# Designing a minibinder against a phosphohistidine phosphatase

The target is a phosphohistidine phosphatase from Hymenobacteraceae.

Target sequence: MQRYLFICRHAETYDPYPLQPDFERELTPEGIRQANETGKWVREHYQKVDAILCSPARRASATAHIVANRLYFNHDHILYDPEIYNPKESQLLRSISQLPDSVKKVLLVSHNPALTQLLRNLVNKNLAYMEPGQVVAVSLQLEQWQDIYVTTGELAGSSLAQAL

Starting binder: SYAFLFSLLSDEQLKSQARSSLEFIEEMLRKGQVMGQEHFVAFVEALYEYMKERGLFTEEEEKRFEKALSKYYSILKKLT

This is the structural model for those sequences.
Amino acid sequence: MQRYLFICRHAETYDPYPLQPDFERELTPEGIRQANETGKWVREHYQKVDAILCSPARRASATAHIVANRLYFNHDHILYDPEIYNPKESQLLRSISQLPDSVKKVLLVSHNPALTQLLRNLVNKNLAYMEPGQVVAVSLQLEQWQDIYVTTGELAGSSLAQAL
Amino acid sequence: SYAFLFSLLSDEQLKSQARSSLEFIEEMLRKGQVMGQEHFVAFVEALYEYMKERGLFTEEEEKRFEKALSKYYSILKKLT
Repeated sequence: MQRYLFICRHAETYDPYPLQPDFERELTPEGIRQANETGKWVREHYQKVDAILCSPARRASATAHIVANRLYFNHDHILYDPEIYNPKESQLLRSISQLPDSVKKVLLVSHNPALTQLLRNLVNKNLAYMEPGQVVAVSLQLEQWQDIYVTTGELAGSSLAQAL
Repeated sequence: SYAFLFSLLSDEQLKSQARSSLEFIEEMLRKGQVMGQEHFVAFVEALYEYMKERGLFTEEEEKRFEKALSKYYSILKKLT
């Protein structure tokens, strides 16, 4: 069964000011523009997603909600997973493996460096480091999401054409 | 609605998600990090109510959740 994983790095975020909690760091105006362009790209090329899996960090949530607006995705259907806040690659894989098998297209909004590591390992290519707000579409032949651990994906596109 | 989304998850997945979410909120509160988290907390409240209605918590777990959520809203109210 063909499925799609849209790997999305949260958009551009202000540098922290002294003692600012990391969870509270906000998107810049450019970050907002990037998230909107990402949502438009996904809608234009893939029309919709069945799930959004999102880190609870303010910057990731803001990115996901902007993309959800562009996709007409119900904001009350966004899955938040604390495990993918500043994760290791293994935590990303575990979170993906637990998605309901009715999901065919999922947007994953999380953080580098783990997102770039996941992308590189899924498609077995040494792709460039993901840019803020970038989304990369990975095509997967999966009968169930648990098979993600043993499946090689195919690069199907990117919101930043240079990254392909 | 969140209820439909949660119906797609097993009891074990719901319990795992609840534990992680509670720990995350408790850490937020310890660090005074409450601004900009309204969407995540709304998700956690919905998860809590869904699981409570289905008897998926011990009495201690319910009290721990209620305490964390109540404290979050108390702090948020003072800041706004």

All structures and changes in binding here are computed, not measured.

## Variant 1

Problem: How do Leu5→Phe, Leu9→Met and Phe40→Asn alter the way the starting binder recognises the target?

Solution: Predicted recognition worsens greatly, so the starting design remains the baseline. Originally, binder Leu5 rests against target His77 and Leu79, Leu9 against target Pro100, and Phe40, in helix 3, against target Pro56, Tyr80 and Pro82. The variant cannot be placed reliably on the target. Small, polar asparagine plausibly suits that patch of rings poorly, but any of the substitutions could be responsible.

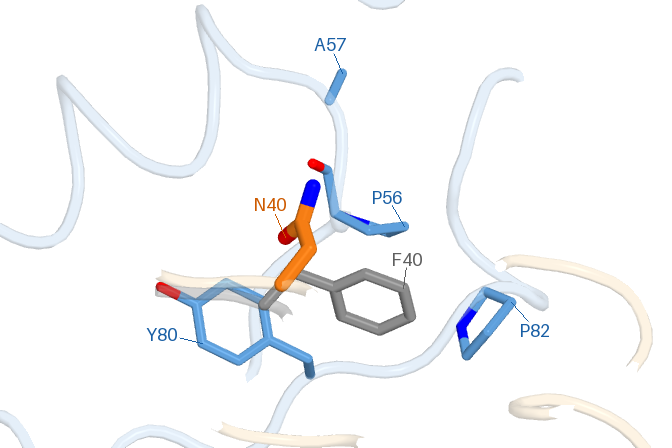
Phe40→Asn, overlaid on the starting pose, with the old side chain gray, the new one orange, and target Pro56, Tyr80 and Pro82 blue. In every panel, a dashed line is a polar contact in that particular model; the description keeps to bonds found in a majority of the models.

## Variant 2

Problem: Assume Tyr2→Phe is introduced. Is binding predicted to drop?

Solution: No, it is predicted to rise, and this becomes the baseline. In binder helix 1, Tyr2 touches target Asp76 and His77 and hydrogen-bonds to the backbone of target Ile78. Phenylalanine, lacking the hydroxyl, keeps only the Asp76 contact, while binder Phe4 now meets target His77. This repacking may outweigh the lost bond.

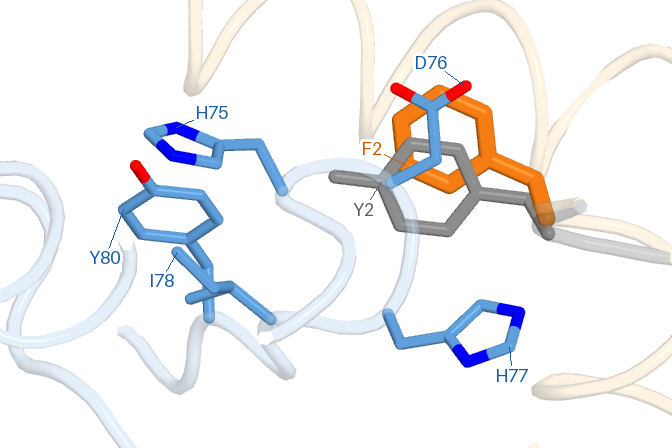
Tyr2→Phe beside target Asp76, His77 and Ile78.

## Variant 3

Problem: Could Phe2→Arg, Leu9→Phe and Gln33→Glu together weaken the interaction?

Solution: Unlikely; they are predicted to strengthen it, and all three carry forward. Positively charged Arg2 adds a salt bridge to target Asp76 and a hydrogen bond to its backbone. In the binder's loops, the larger Phe9 reaches target Leu79 as well as Pro100, while Glu33 keeps target Pro21 but loses Phe23. Binder Phe4 leaves target His77. Charge pairing or broader nonpolar contact could help, but this variant cannot separate them.

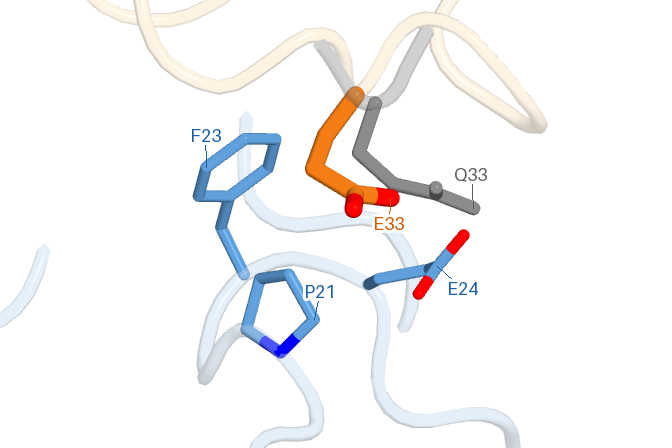
Gln33→Glu near target Pro21, Phe23 and Glu24.

## Variant 4

Problem: Does Ile25→Leu weaken binding?

Solution: No, predicted binding looks unaffected, and the baseline stands. Neither isomer maintains contact with the target from this position in binder helix 2, which probably explains the tolerance.

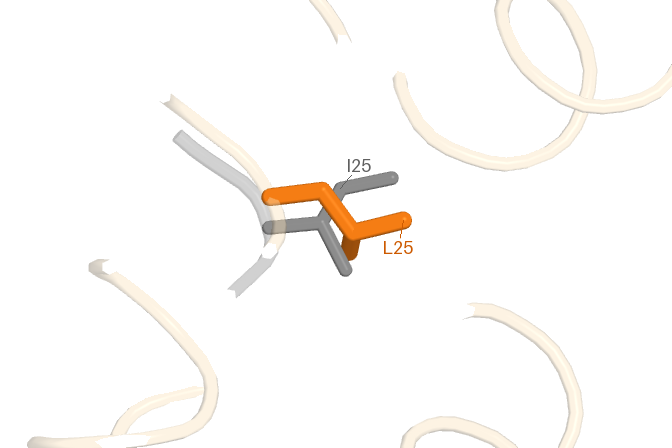
Close-up of Ile25→Leu in the binder.

## Variant 5

Problem: How does Gln37→Met alter recognition of the target?

Solution: Predicted recognition improves, and Met37 joins the baseline. Both side chains lie against target Phe23 from binder helix 3. The partner is unchanged, so the likely explanation is chemical: flexible, nonpolar methionine suits an aromatic ring and costs less to remove from water than an amide does.

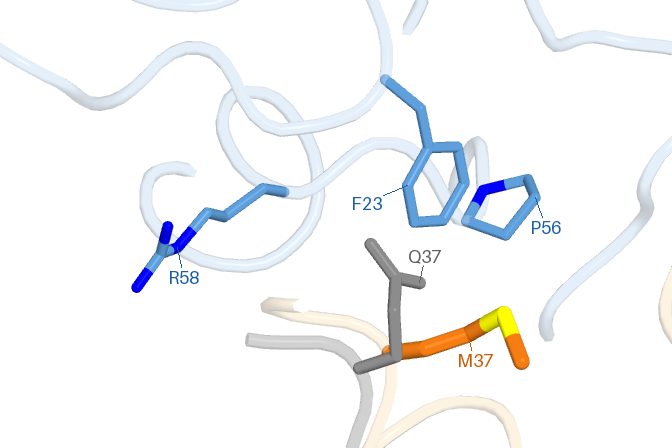
Gln37→Met with target Phe23, Pro56 and Arg58.

## Variant 6

Problem: Assume Ser1→Thr is introduced. Is binding predicted to drop?

Solution: No, it is predicted to stay level, and Ser1 stays. Either residue at the binder's tip hydrogen-bonds to target His77 through its own backbone, so an extra methyl group apparently adds little.

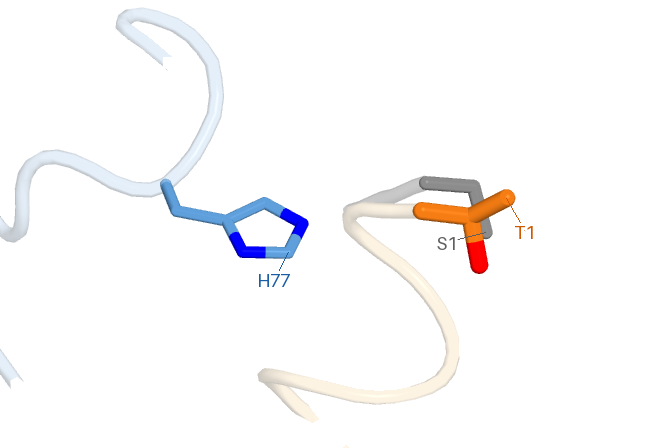
Ser1→Thr next to target His77.

## Variant 7

Problem: Could Glu33→Gln weaken the interaction?

Solution: Unlikely; it is expected to stay similar, and the baseline keeps Glu33. Both residues touch target Pro21, although the variant loses the backbone hydrogen bond from binder Val34 to target Glu24. This reversal suggests that the charge at position 33 contributes little to the gain in variant 3.

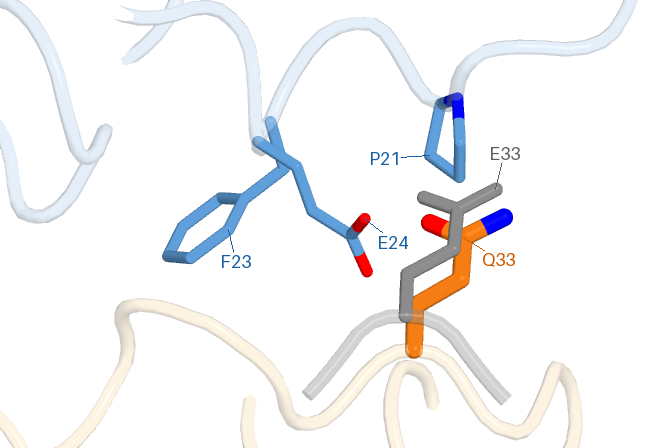
Glu33→Gln near target Pro21, Phe23 and Glu24.

## Variant 8

Problem: Do Arg2→Gln, Leu5→Thr and Phe43→Tyr weaken binding?

Solution: No, computed binding looks unaffected, and none is adopted. Gln2 gives up the salt bridge with target Asp76 but still bonds to its backbone. The smaller Thr5 only grazes target His77 and Leu79, while Tyr43 in helix 3 preserves the ring's contact with target Leu79 and Tyr80. Binder Gln17 and His39 both lose contact with target Tyr80. These losses may be minor or may be offset; the contacts do not settle which.

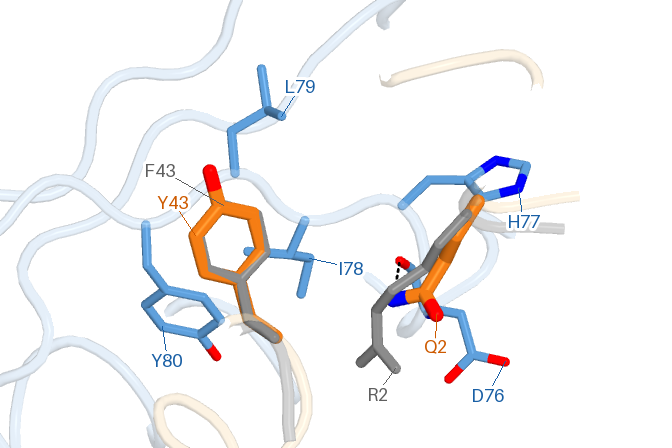
Phe43→Tyr and Arg2→Gln along target Asp76 to Tyr80.

## Variant 9

Problem: How do Gln13→His, Phe24→Gly and Gly32→Asn alter recognition?

Solution: Modelled recognition worsens sharply, so the baseline is retained. In binder helix 2, Phe24 nestles among target Phe23, Pro56, Pro82 and Tyr85. Glycine loses all these contacts and can also destabilise a helix. His13 still hydrogen-bonds to target Gln98, whose backbone Gln13 binds, and loop residue Asn32 merely brushes target Pro21 and Glu24. The missing ring is the likeliest cause, though it is not isolated here.

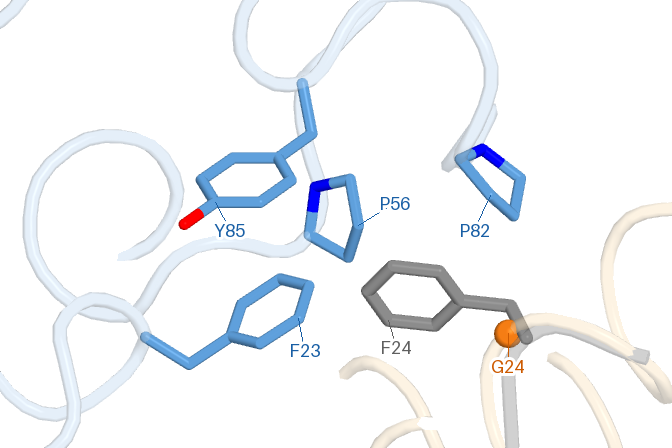
Phe24→Gly with target Phe23, Pro56, Pro82 and Tyr85.

## Variant 10

Problem: Assume Phe24→Glu is introduced alone. Is binding predicted to drop?

Solution: Yes, it is predicted to drop steeply, and Phe24 stays. Glutamate retains target Pro82 but loses Phe23, Pro56 and Tyr85. A carboxylate probably cannot replace the ring's broad surface and is costly to bury in such nonpolar surroundings. This single substitution supports the reading of variant 9.

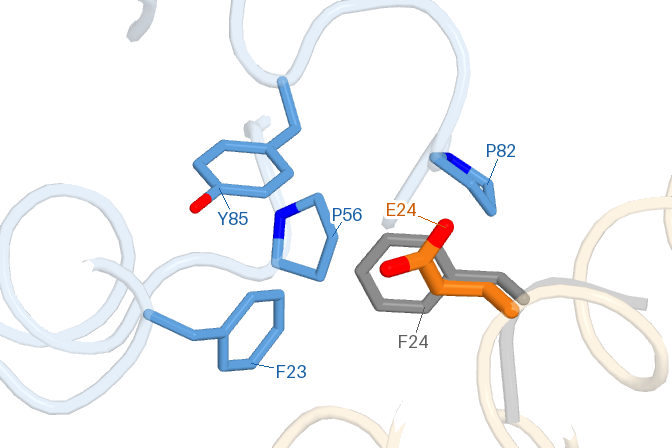
Phe24→Glu with target Phe23, Pro56, Pro82 and Tyr85.

## Variant 11

Problem: Could Leu8→Gln weaken the interaction?

Solution: Unlikely; its predicted strength is similar, so Leu8 remains. From binder helix 1, glutamine preserves the contact with target Pro100 and adds a hydrogen bond to target Ser102. That bond may simply replace one with water, yielding little net benefit.

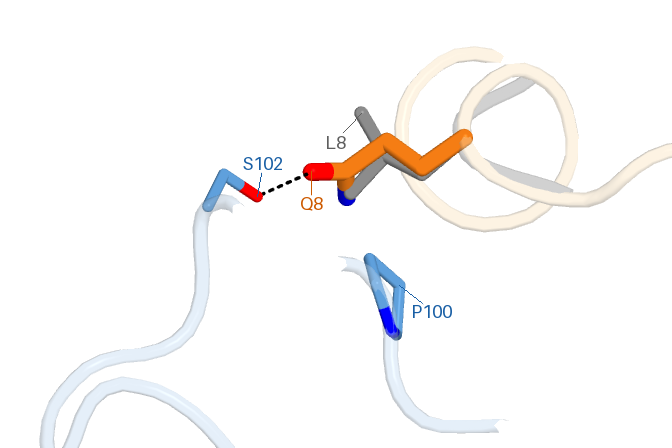
Leu8→Gln beside target Pro100 and Ser102.

## Variant 12

Problem: Does Arg2→Asn weaken binding?

Solution: No, modelled binding is about the same, and the baseline holds. Short, neutral asparagine keeps the hydrogen bond to the backbone of target Asp76 but loses the packing and the salt bridge. As in variant 8, the charge pair appears dispensable.

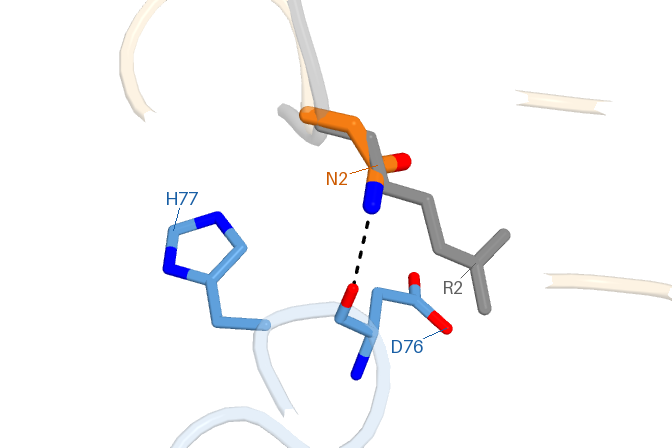
Arg2→Asn near target Asp76 and His77.

## Variant 13

Problem: How does Leu8→Lys alter recognition?

Solution: Predicted recognition is unchanged, and Leu8 is kept. Lysine also leans on target Pro100, presumably through its hydrocarbon stem. With leucine, glutamine and lysine faring alike, this contact seems undemanding.

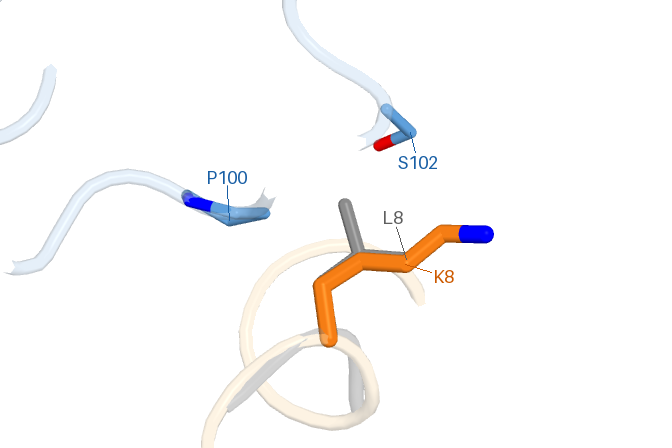
Leu8→Lys beside target Pro100 and Ser102.

## Variant 14

Problem: Assume Arg2→Lys is introduced. Is binding predicted to drop?

Solution: No, it is predicted to hold steady, and Arg2 remains. Lysine touches target Asp76 but, despite its charge, forms neither the salt bridge nor the hydrogen bond. Together with asparagine, it suggests that no single interaction of Arg2 is essential.

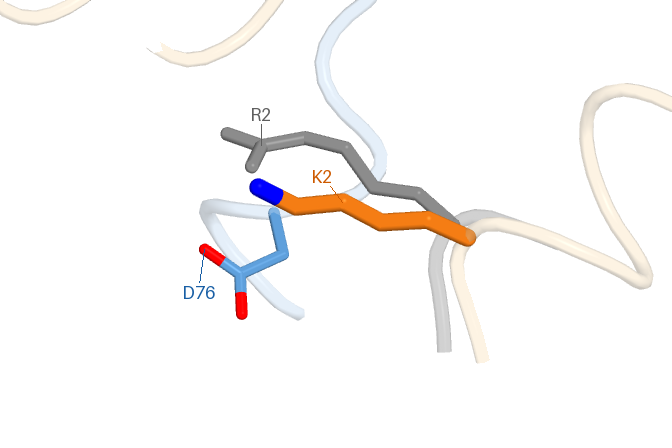
Arg2→Lys next to target Asp76.

## Variant 15

Problem: Could Gln17→Met weaken the interaction?

Solution: Unlikely; the computed interaction stays similar, and Gln17 is retained. From binder helix 2, glutamine hydrogen-bonds to the backbone of target Tyr80, whereas methionine makes no lasting target contact. That bond, also absent in variant 8, appears to contribute little.

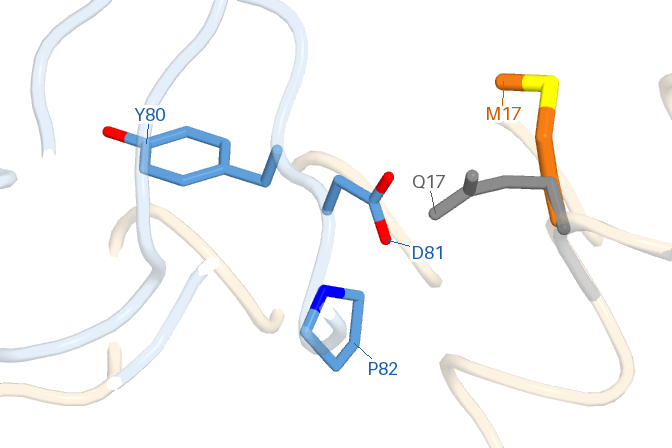
Gln17→Met with target Tyr80, Asp81 and Pro82.

## Variant 16

Problem: Does Met35→Gln weaken binding?

Solution: No, predicted binding looks unaffected, and the baseline stands. Either residue in this binder loop rests on target Glu24 and hydrogen-bonds to it through the binder's main chain, which probably makes side-chain identity secondary.

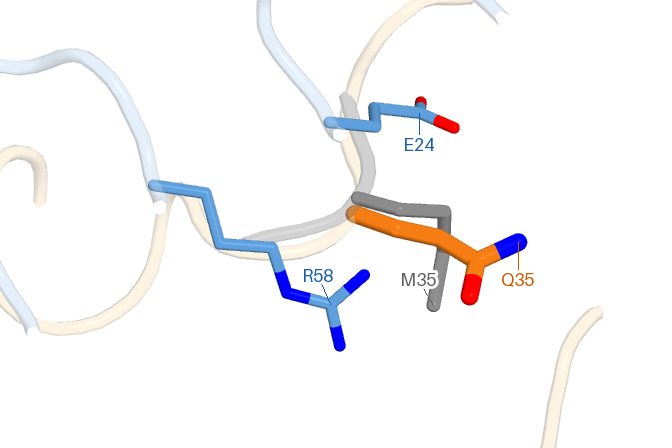
Met35→Gln near target Glu24 and Arg58.

## What the target wants from a binder

The best design is variant 5, which differs from the start by Tyr2→Arg, Leu9→Phe, Gln33→Glu and Gln37→Met. It is predicted to bind far better, with a confidently modelled interface.

Final binder: SRAFLFSLFSDEQLKSQARSSLEFIEEMLRKGEVMGMEHFVAFVEALYEYMKERGLFTEEEEKRFEKALSKYYSILKKLT

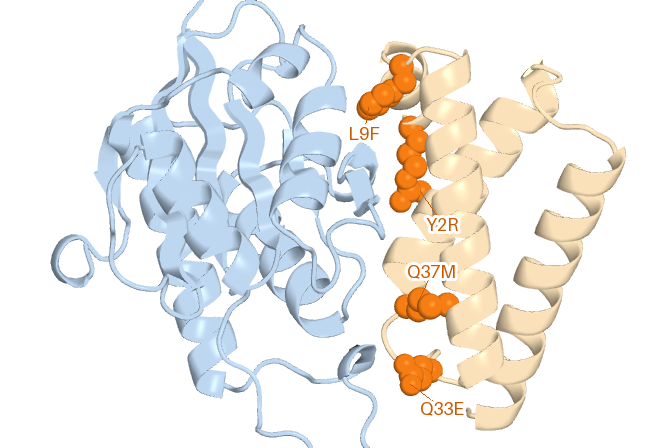
The final complex, with the target pale blue, the binder pale orange, and side chains that differ from the start as orange spheres.

The predictions favor nonpolar coverage of target Phe23, Pro56, Pro82 and Tyr85. The clearest evidence supports phenylalanine at binder position 24 and methionine over glutamine at 37. Binder Phe9, Phe40 and Phe43 extend the coverage to target Leu79, Tyr80 and Pro100. Rings seem worth keeping there, although none of these positions is tested alone.

Binder positions 2 and 8 accept several polar or charged side chains, and positions 1, 17, 25, 33 and 35 tolerate the alternatives tried. Gaining or losing an individual hydrogen bond or salt bridge is a poor guide to predicted binding here. Above all, the predictions argue against replacing Phe24, and possibly Phe40, with small, polar or charged residues.